Interviewer: What is the target?

Designer: It is a 4-fold beta flower protein from Pseudomonadota, possibly just one domain of it. The binder is a 114-residue nanobody.

Interviewer: Here are the sequences, numbered sequentially along each chain rather than by an antibody scheme.

Target: MRAAFLMIALVTTFAPAYAAQEISLFSSSGEAVAYVAVDDDLTIYLWEGKPVAYLVPINDTEFNVFSFEGTHLGWFVSGLLRDHEGNAACAVKGAISMTNLEGLKGLKELKPLKGLKELTPLRPLFSSTWSQVPCEGLLQQ

Starting nanobody: QVQLVETGGGLVQPGGSLRLSCTASGFTGNIVVATWYRQAPGKQRELVAVILGGDDITNYTDSVRGRFTISRDNTKNMVYLQMNSLKPEDTAVYYCNVYDNDSWGQGTQVTVSS

Structure prediction before any mutation:
């Protein structure tokens, strides 16, 4: 009887440590579902690497969120990504009390060209309530 | 036309601390996004720390996490890097940068004697 060793070939790449430029976005369940690539034009990628949105500064603490088609998706303020009702859909680490371990990120896909941005709607009152739209759902509208 | 000046580097013993400063001039508006990079001799420049919006939205490369702290002061258009528990591996020229800028300052040398 020859013992079959299951050789899981661990593909070690010479990838640099590049996590510092990426700020994880968590769902209300505490799962990391997206991230902001700070040194990549403030692009929001889904965890699997699909580029879906980007941040545009309003002032020194607040950002508009746009899709690549130019649709306004919401606001990123105080570590919360908020929908058009002012409810939180995504949170950075530390903006919620409990976050799960982050999995491996997928390879980044090529970004599309940015479409013409729509006019920003009037900002609602922000709430302490979670959005009924999950984080990934808001980012893909 | 942004001009970046990094200061605060020097020679320090292992376990010591330094505070780096970055002054941004010619920048229209406030600093919203800032980064620190470092480059050791013969190596590529690596990103060390980022700050996005408020002081609570930060990230770090794993080798400095818990030892380095990035911060900013928009009243002075300044960015800081507090470096504690310095190691010989931290020896490099340190550079800052700010959002939507592709020019670099001269950097500031940090040397941690072994």
């Amino acid at each position: 009887m020859r013992a079959a060793f299951l050789m899981i070939a661990l593909v070690t790449t010479f990838a640099p440590a590049y996590a510092a430029q990426e700020i994880s976005l968590f769902s209300s369940s505490g799962e990391a579902v997206a991230y902001v690539a700070v040194d990549d034009d403030l692009t929001i990628y889904l965890w699997e690497g699909k580029p879906v949105a980007y941040l545009v500064p309003i002032n020194d603490t607040e950002f508009n969120v746009f899709s690549f088609e130019g649709t306004h998706l919401g606001w990123f303020v105080s570590g919360l990504l908020r929908d058009h009702e002012g409810n939180a859909a995504c949170a950075v680490k530390g903006a919620i009390s409990m976050t799960n371990l982050e999995g491996l990120k997928g390879l980044k896909e090529l970004k599309p060209l940015k479409g013409l941005k729509e006019l920003t709607p009037l900002r609602p009152l922000f709430s302490s309530t979670w959005s009924q739209v999950p984080c990934e759902g808001l980012l893909q509208q | 036309q942004v001009q970046l000046v990094e200061t605060g580097g020097g020679l320090v013993q292992p376990g010591g601390s330094l505070r780096l400063s970055c002054t941004a001039s010619g920048f229209t508006g406030n600093i919203v996004v800032a980064t620190w990079y470092r480059q050791a001799p013969g190596k590529q420049r690596e990103l060390v720390a980022v700050i996005l919006g408020g002081d609570d939205i930060t990230n770090y490369t794993d080798s400095v996490r818990g030892r380095f702290t990035i911060s900013r002061d928009n009243t002075k258009n300044m960015v800081y890097l507090q470096m504690n528990s310095l190691k010989p591996e931290d020896t490099a020229v340190y550079y800052c940068n700010v959002y939507d800028n592709d020019s670099w300052g001269q950097g500031t040398q940090v040397t941690v004697s072994s």

Where is the site?

Designer: It centers on hydrophobic target residues, including I23, V36, L42, P57 and F63 in strands and V38 in a loop. Around them lie the target's helical A19 to Q21 and loops carrying the acidic D41 and D60. All the structures and binding outcomes discussed here are computed, not measured.

Interviewer: What does the substitution V32P do in the nanobody's CDR1?

Designer: Predicted affinity is much higher, so it is carried forward. Proline rests against the target's P57, D60 and F63, just as valine does. The contacts don't explain the gain, though proline may stiffen the loop in a useful shape.

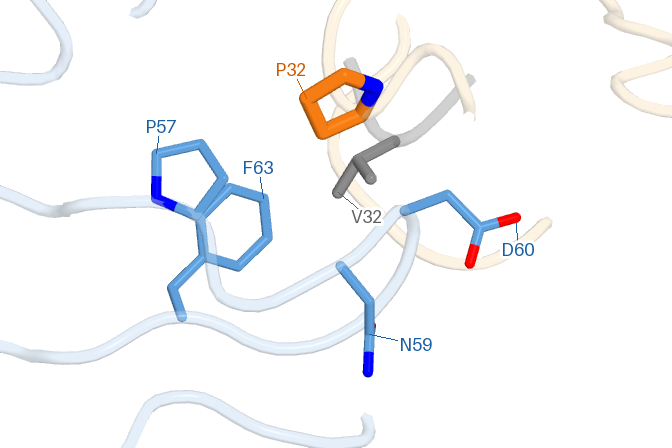
V32P beside target P57, N59, D60 and F63, with the old side chain gray, the new one orange and target residues blue. Dashes in these pictures mark polar contacts in a single prediction; the text follows the consensus of the predictions, so the two can differ.

Interviewer: And N30S, in the same loop?

Designer: The calculation is essentially indifferent, and asparagine stays. Serine retains contact with target D60 and adds target N59. The backbone of binder I31 gains a hydrogen bond to D60, while binder V33 loses target F63, so the changes may cancel.

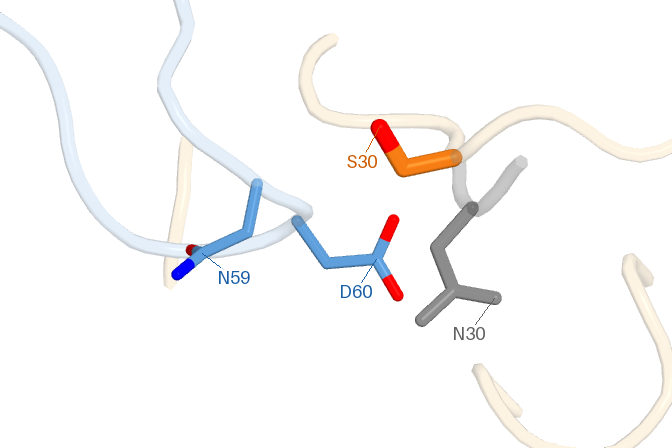
N30S with target N59 and D60.

Interviewer: What about P32L/G53M/N59Y?

Designer: That is expected to be a far weaker binder. No reliable pose emerges. The step enlarges three binder residues: P32 against target P57 and F63, G53 near target T61, and N59, which hydrogen bonds to the backbone of target A19 and E22. Crowding is plausible, but no single substitution can be blamed.

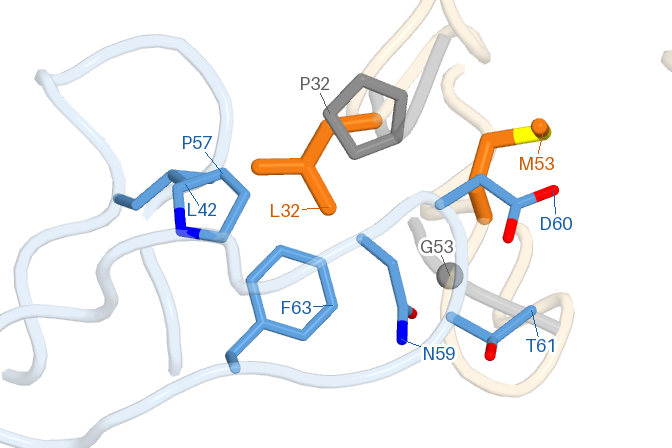
P32L/G53M laid onto the earlier pose, with target L42, P57, D60, T61 and F63.

Interviewer: How does G54D fare in CDR2?

Designer: It is strongly disfavored by the calculation. Glycine only grazes target T61, while aspartate also brushes target D60. Bringing two negative charges together may be costly in this pose.

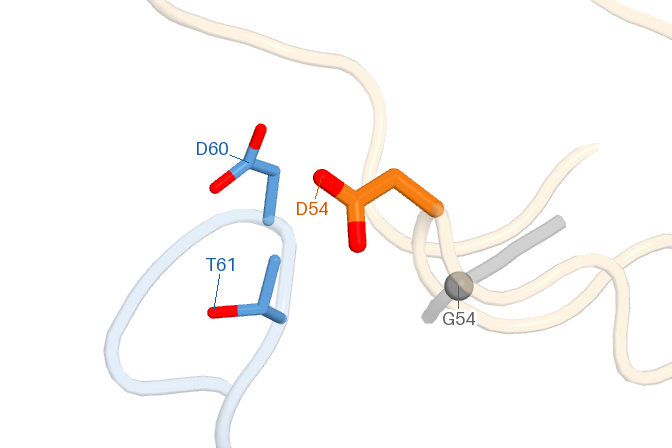
G54D with target D60 and T61.

Interviewer: What happens with D56L/I57T/D100K?

Designer: Predicted affinity is higher, and all three join V32P in the best design so far. Neither original aspartate has a lasting target contact. Now K100 in CDR3 forms a salt bridge with target D41, and binder L56 lightly touches target S78, V92 and K93. Binder T57 keeps isoleucine's contacts with target I23 and F76.

The pose also shifts. Binder N30 hydrogen bonds to the backbone of target I58, and the backbone of binder I31 to target D60, while binder P32 and V33 give up some packing. The salt bridge is an attractive explanation, but the step doesn't isolate it.

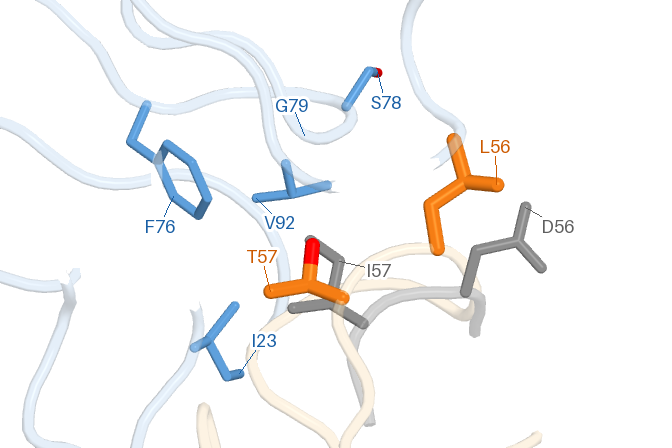
I57T/D56L with target I23, F76, S78, G79 and V92.

Interviewer: And L52Y/G54H/T57Q, all in CDR2?

Designer: The calculation strongly disfavors them and finds no dependable pose. Beforehand, binder L52 nestles among target I23, V36, F63 and F76, binder T57 shares that patch, and binder G54 skims target T61. Larger polar side chains may not fit, though their effects can't be separated.

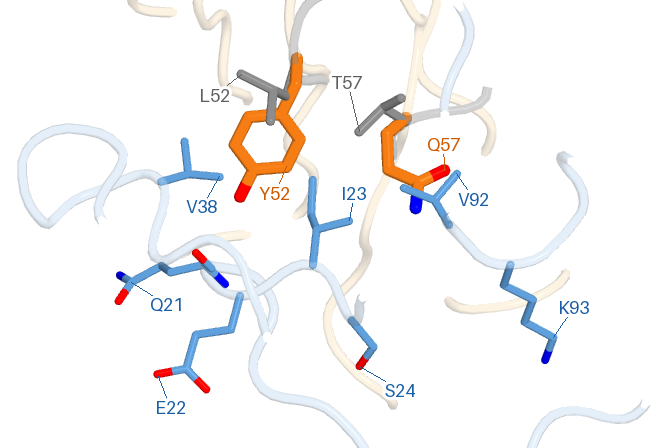
L52Y/T57Q laid onto the earlier pose, with target Q21, E22, I23, S24, V38, V92 and K93.

Interviewer: What does the nanobody's N59G do?

Designer: It lowers predicted affinity. The asparagine hydrogen bonds to the backbone of target A19 and E22 and leans on A20. Glycine keeps only a faint touch on A20, and binder N74 loses contact with target D60. The amide probably anchors this edge of the interface.

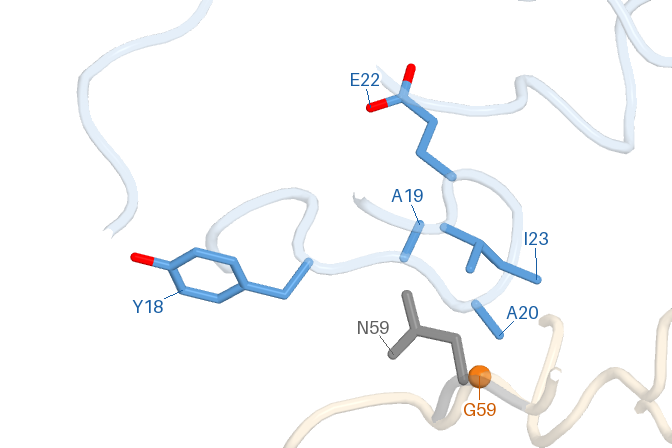
N59G with target Y18, A19, A20, E22 and I23.

Interviewer: What about N30D?

Designer: Predicted affinity is about the same, so asparagine remains. Aspartate loses the hydrogen bond to the backbone of target I58 and sits against target N59 and D60, close to the latter's negative charge. That this costs so little suggests a tolerant position.

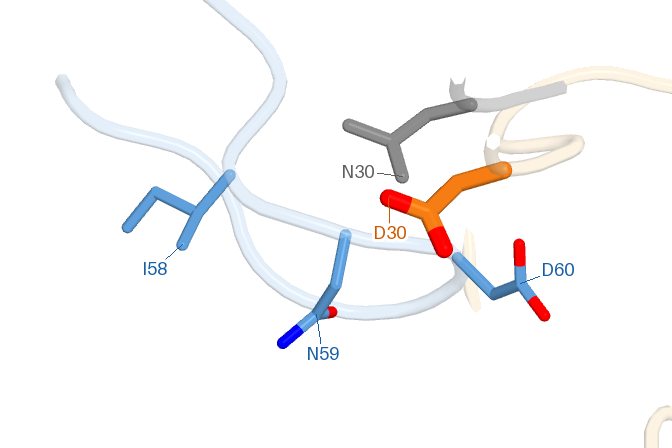
N30D with target I58, N59 and D60.

Interviewer: And L52D?

Designer: A much weaker binder is expected. Leucine's packing against target I23, V36, F63 and F76 gives way to a model with no trustworthy pose. Burying a carboxylate among hydrophobic side chains would strip away its water and offer nothing in return, which is the likely cause.

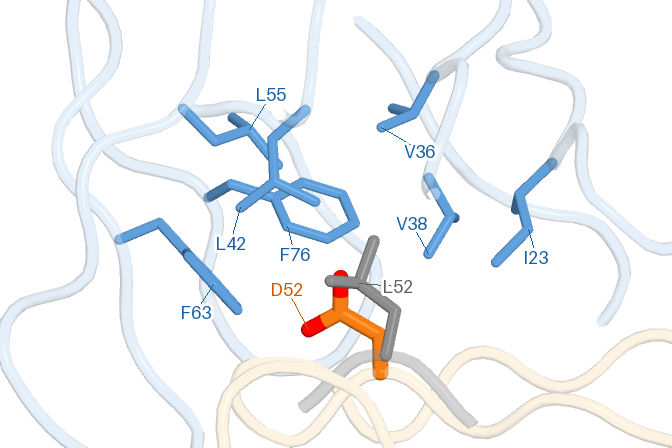
L52D laid onto the earlier pose, with target I23, V36, V38, L42, L55, F63 and F76.

Interviewer: How does G53N fare next door?

Designer: Predicted affinity drops sharply. Glycine lies lightly against target D60, T61 and F63, and asparagine grazes only D60 and T61. Binder L52 loses target V36, and binder V33 trades target V38 for L42. The added side chain seems to disturb its neighbors' packing.

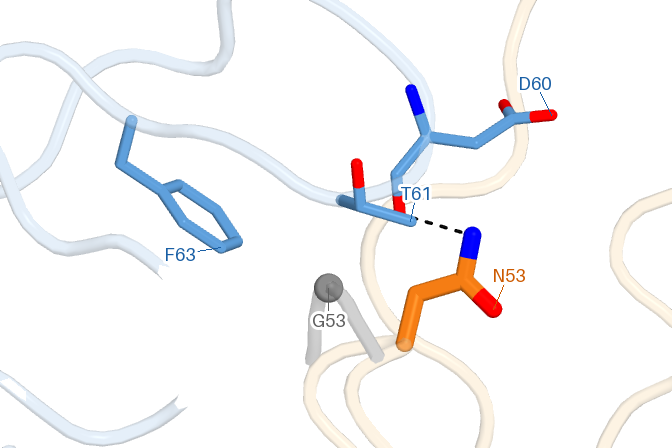
G53N with target D60, T61 and F63.

Interviewer: What about G53R?

Designer: This is heavily disfavored by the calculation. Arginine could in principle pair with target D60, but no convincing pose replaces the one in which glycine skirts that residue. Opposite charge apparently can't make up for a poor fit.

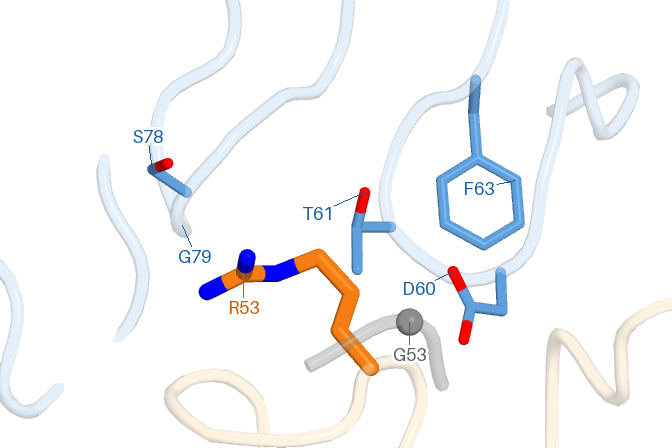
G53R with target D60, T61, F63, S78 and G79.

Interviewer: And G53Y?

Designer: It too is expected to bind far more weakly. Although target F63 offers an aromatic partner, the model cannot place the nanobody with confidence. With amide, basic and aromatic replacements all disfavored, glycine probably supplies either clearance or a backbone shape that other residues adopt poorly.

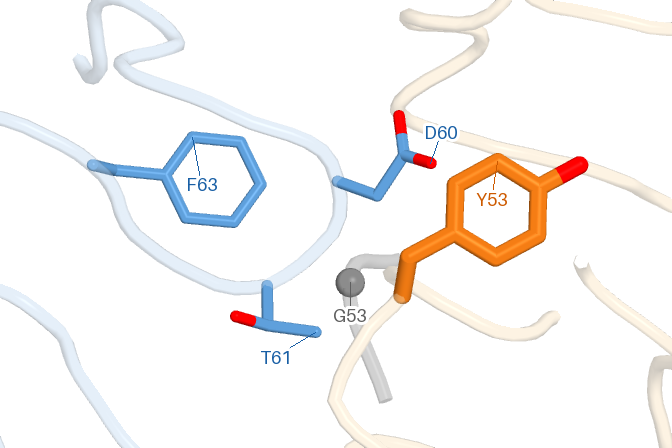
G53Y with target D60, T61 and F63.

Interviewer: What does G54D do on the present background?

Designer: This time it is favored by the calculation, and it enters the best design so far. Glycine grazes target T61, and aspartate now brushes T61 and S78 rather than D60. Binder L56 settles against target S78, while binder N74 loses target D60.

Since the earlier attempt, D56L/I57T/D100K has shifted the pose and removed a nearby negative charge from the binder. Either might explain the reversal.

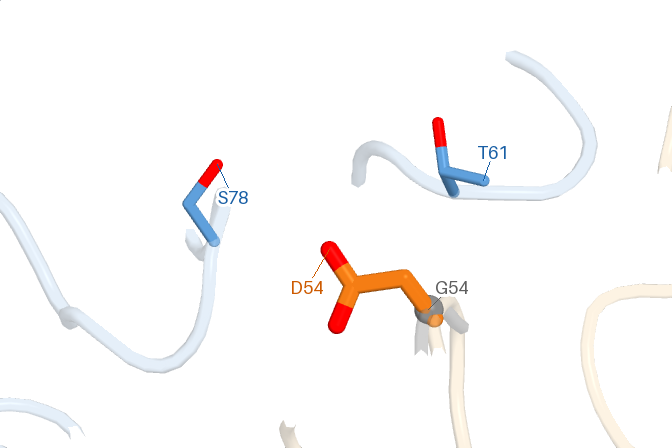
G54D with target T61 and S78.

Interviewer: What about I31L/P32K/N59S?

Designer: Predicted affinity is far lower. Binder position 31 loses its backbone hydrogen bond to target D60, and lysine keeps proline's contact with target P57 but not F63. Serine merely skims target E22 and I23, without asparagine's hydrogen bonds. Binder L52 also loses target V36. New contacts from binder N30 and R72 to target D60 evidently don't compensate, though the cost can't be assigned to one substitution.

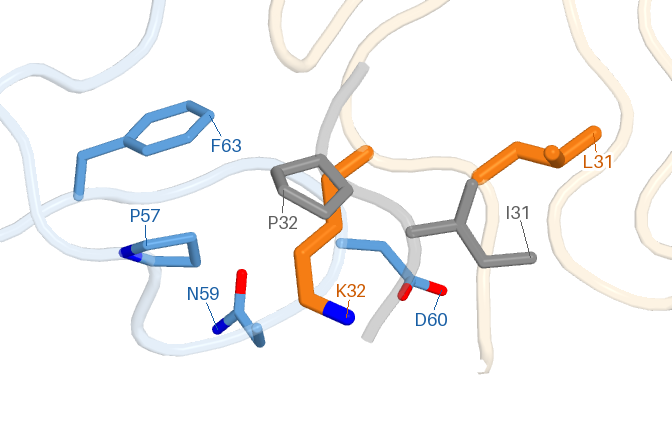
P32K/I31L with target P57, N59, D60 and F63.

Interviewer: And V50Y in CDR2?

Designer: The calculation disfavors it by a wide margin. Valine sits against target V38, whereas tyrosine yields no credible pose. The space probably suits a compact hydrophobic group and cannot take a ring.

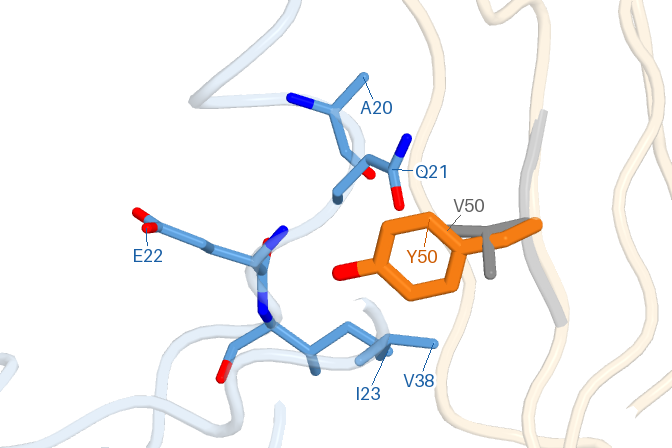
V50Y laid onto the earlier pose, with target A20, Q21, E22, I23 and V38.

Interviewer: How does N30S/P32A/T57V fare?

Designer: It is expected to be a weaker binder. Serine swaps the hydrogen bond to target I58 for bonds to target D60 and the backbone of target N59. Alanine keeps proline's partners and adds D60, and valine keeps threonine's and adds target V92. Elsewhere the packing rearranges, with binder V33 leaving target V38 and binder L56 leaving target S78. The contacts give no clear explanation. Losing proline's rigidity is one possibility, but it isn't isolated.

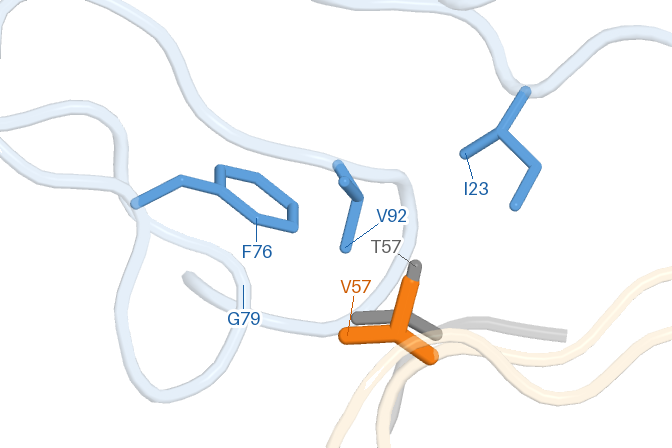
T57V with target I23, F76, G79 and V92.

Interviewer: What about T57L?

Designer: Predicted affinity is much lower. Leucine keeps target F76 and reaches G79 but loses I23. Despite new contacts from binder L56 and Y99, binder L52 loses target F76, L56 leaves target S78, and the salt bridge from binder K100 to target D41 disappears. Threonine, isoleucine and valine all branch at the beta carbon and all touch I23, so leucine's different shape may unseat the interface.

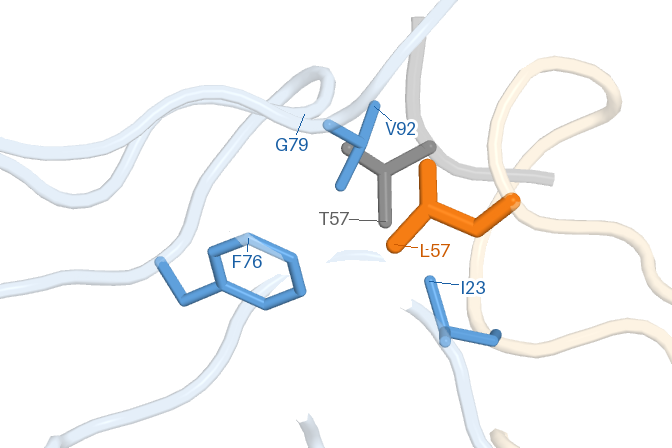
T57L with target I23, F76, G79 and V92.

Interviewer: Which design comes out best overall?

Designer: The one carrying V32P/G54D/D56L/I57T/D100K. It is expected to be a far stronger binder than the start, and its interface is modelled with confidence.

Its sequence is: QVQLVETGGGLVQPGGSLRLSCTASGFTGNIPVATWYRQAPGKQRELVAVILGDDLTTNYTDSVRGRFTISRDNTKNMVYLQMNSLKPEDTAVYYCNVYKNDSWGQGTQVTVSS

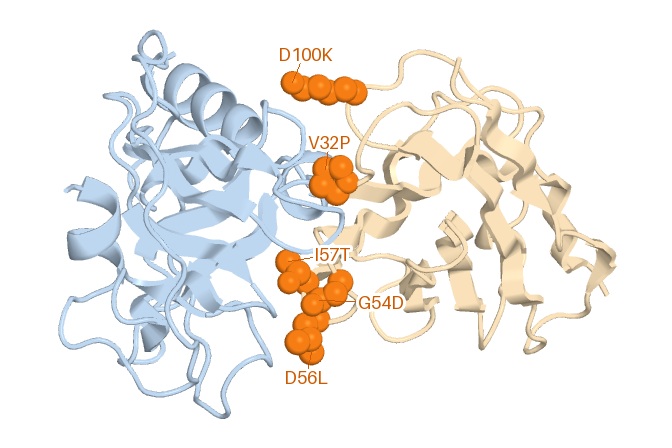
The final complex, with the target pale blue, the binder pale orange and side chains that differ from the start as orange spheres.

Interviewer: So what does this target want from a binder?

Designer: The predictions favor a closely fitted hydrophobic center: binder L52 among target I23, V36, F63 and F76, binder V50 against target V38, and binder P32 against target P57 and F63. They favor glycine at binder position 53 and a beta-branched residue such as threonine at 57.

Around that center, they favor binder N59 for its hydrogen bonds to the target's backbone. Binder K100, paired with target D41, and binder L56 are favored as part of a group with T57. Aspartate at binder position 54 is favored only on that background, where it stays clear of target D60, while position 30 accepts several small polar residues.

The predictions argue against a negative charge at binder position 52, a bulky ring at 50, added side chains at 53, leucine at 57 and removing the amide at 59.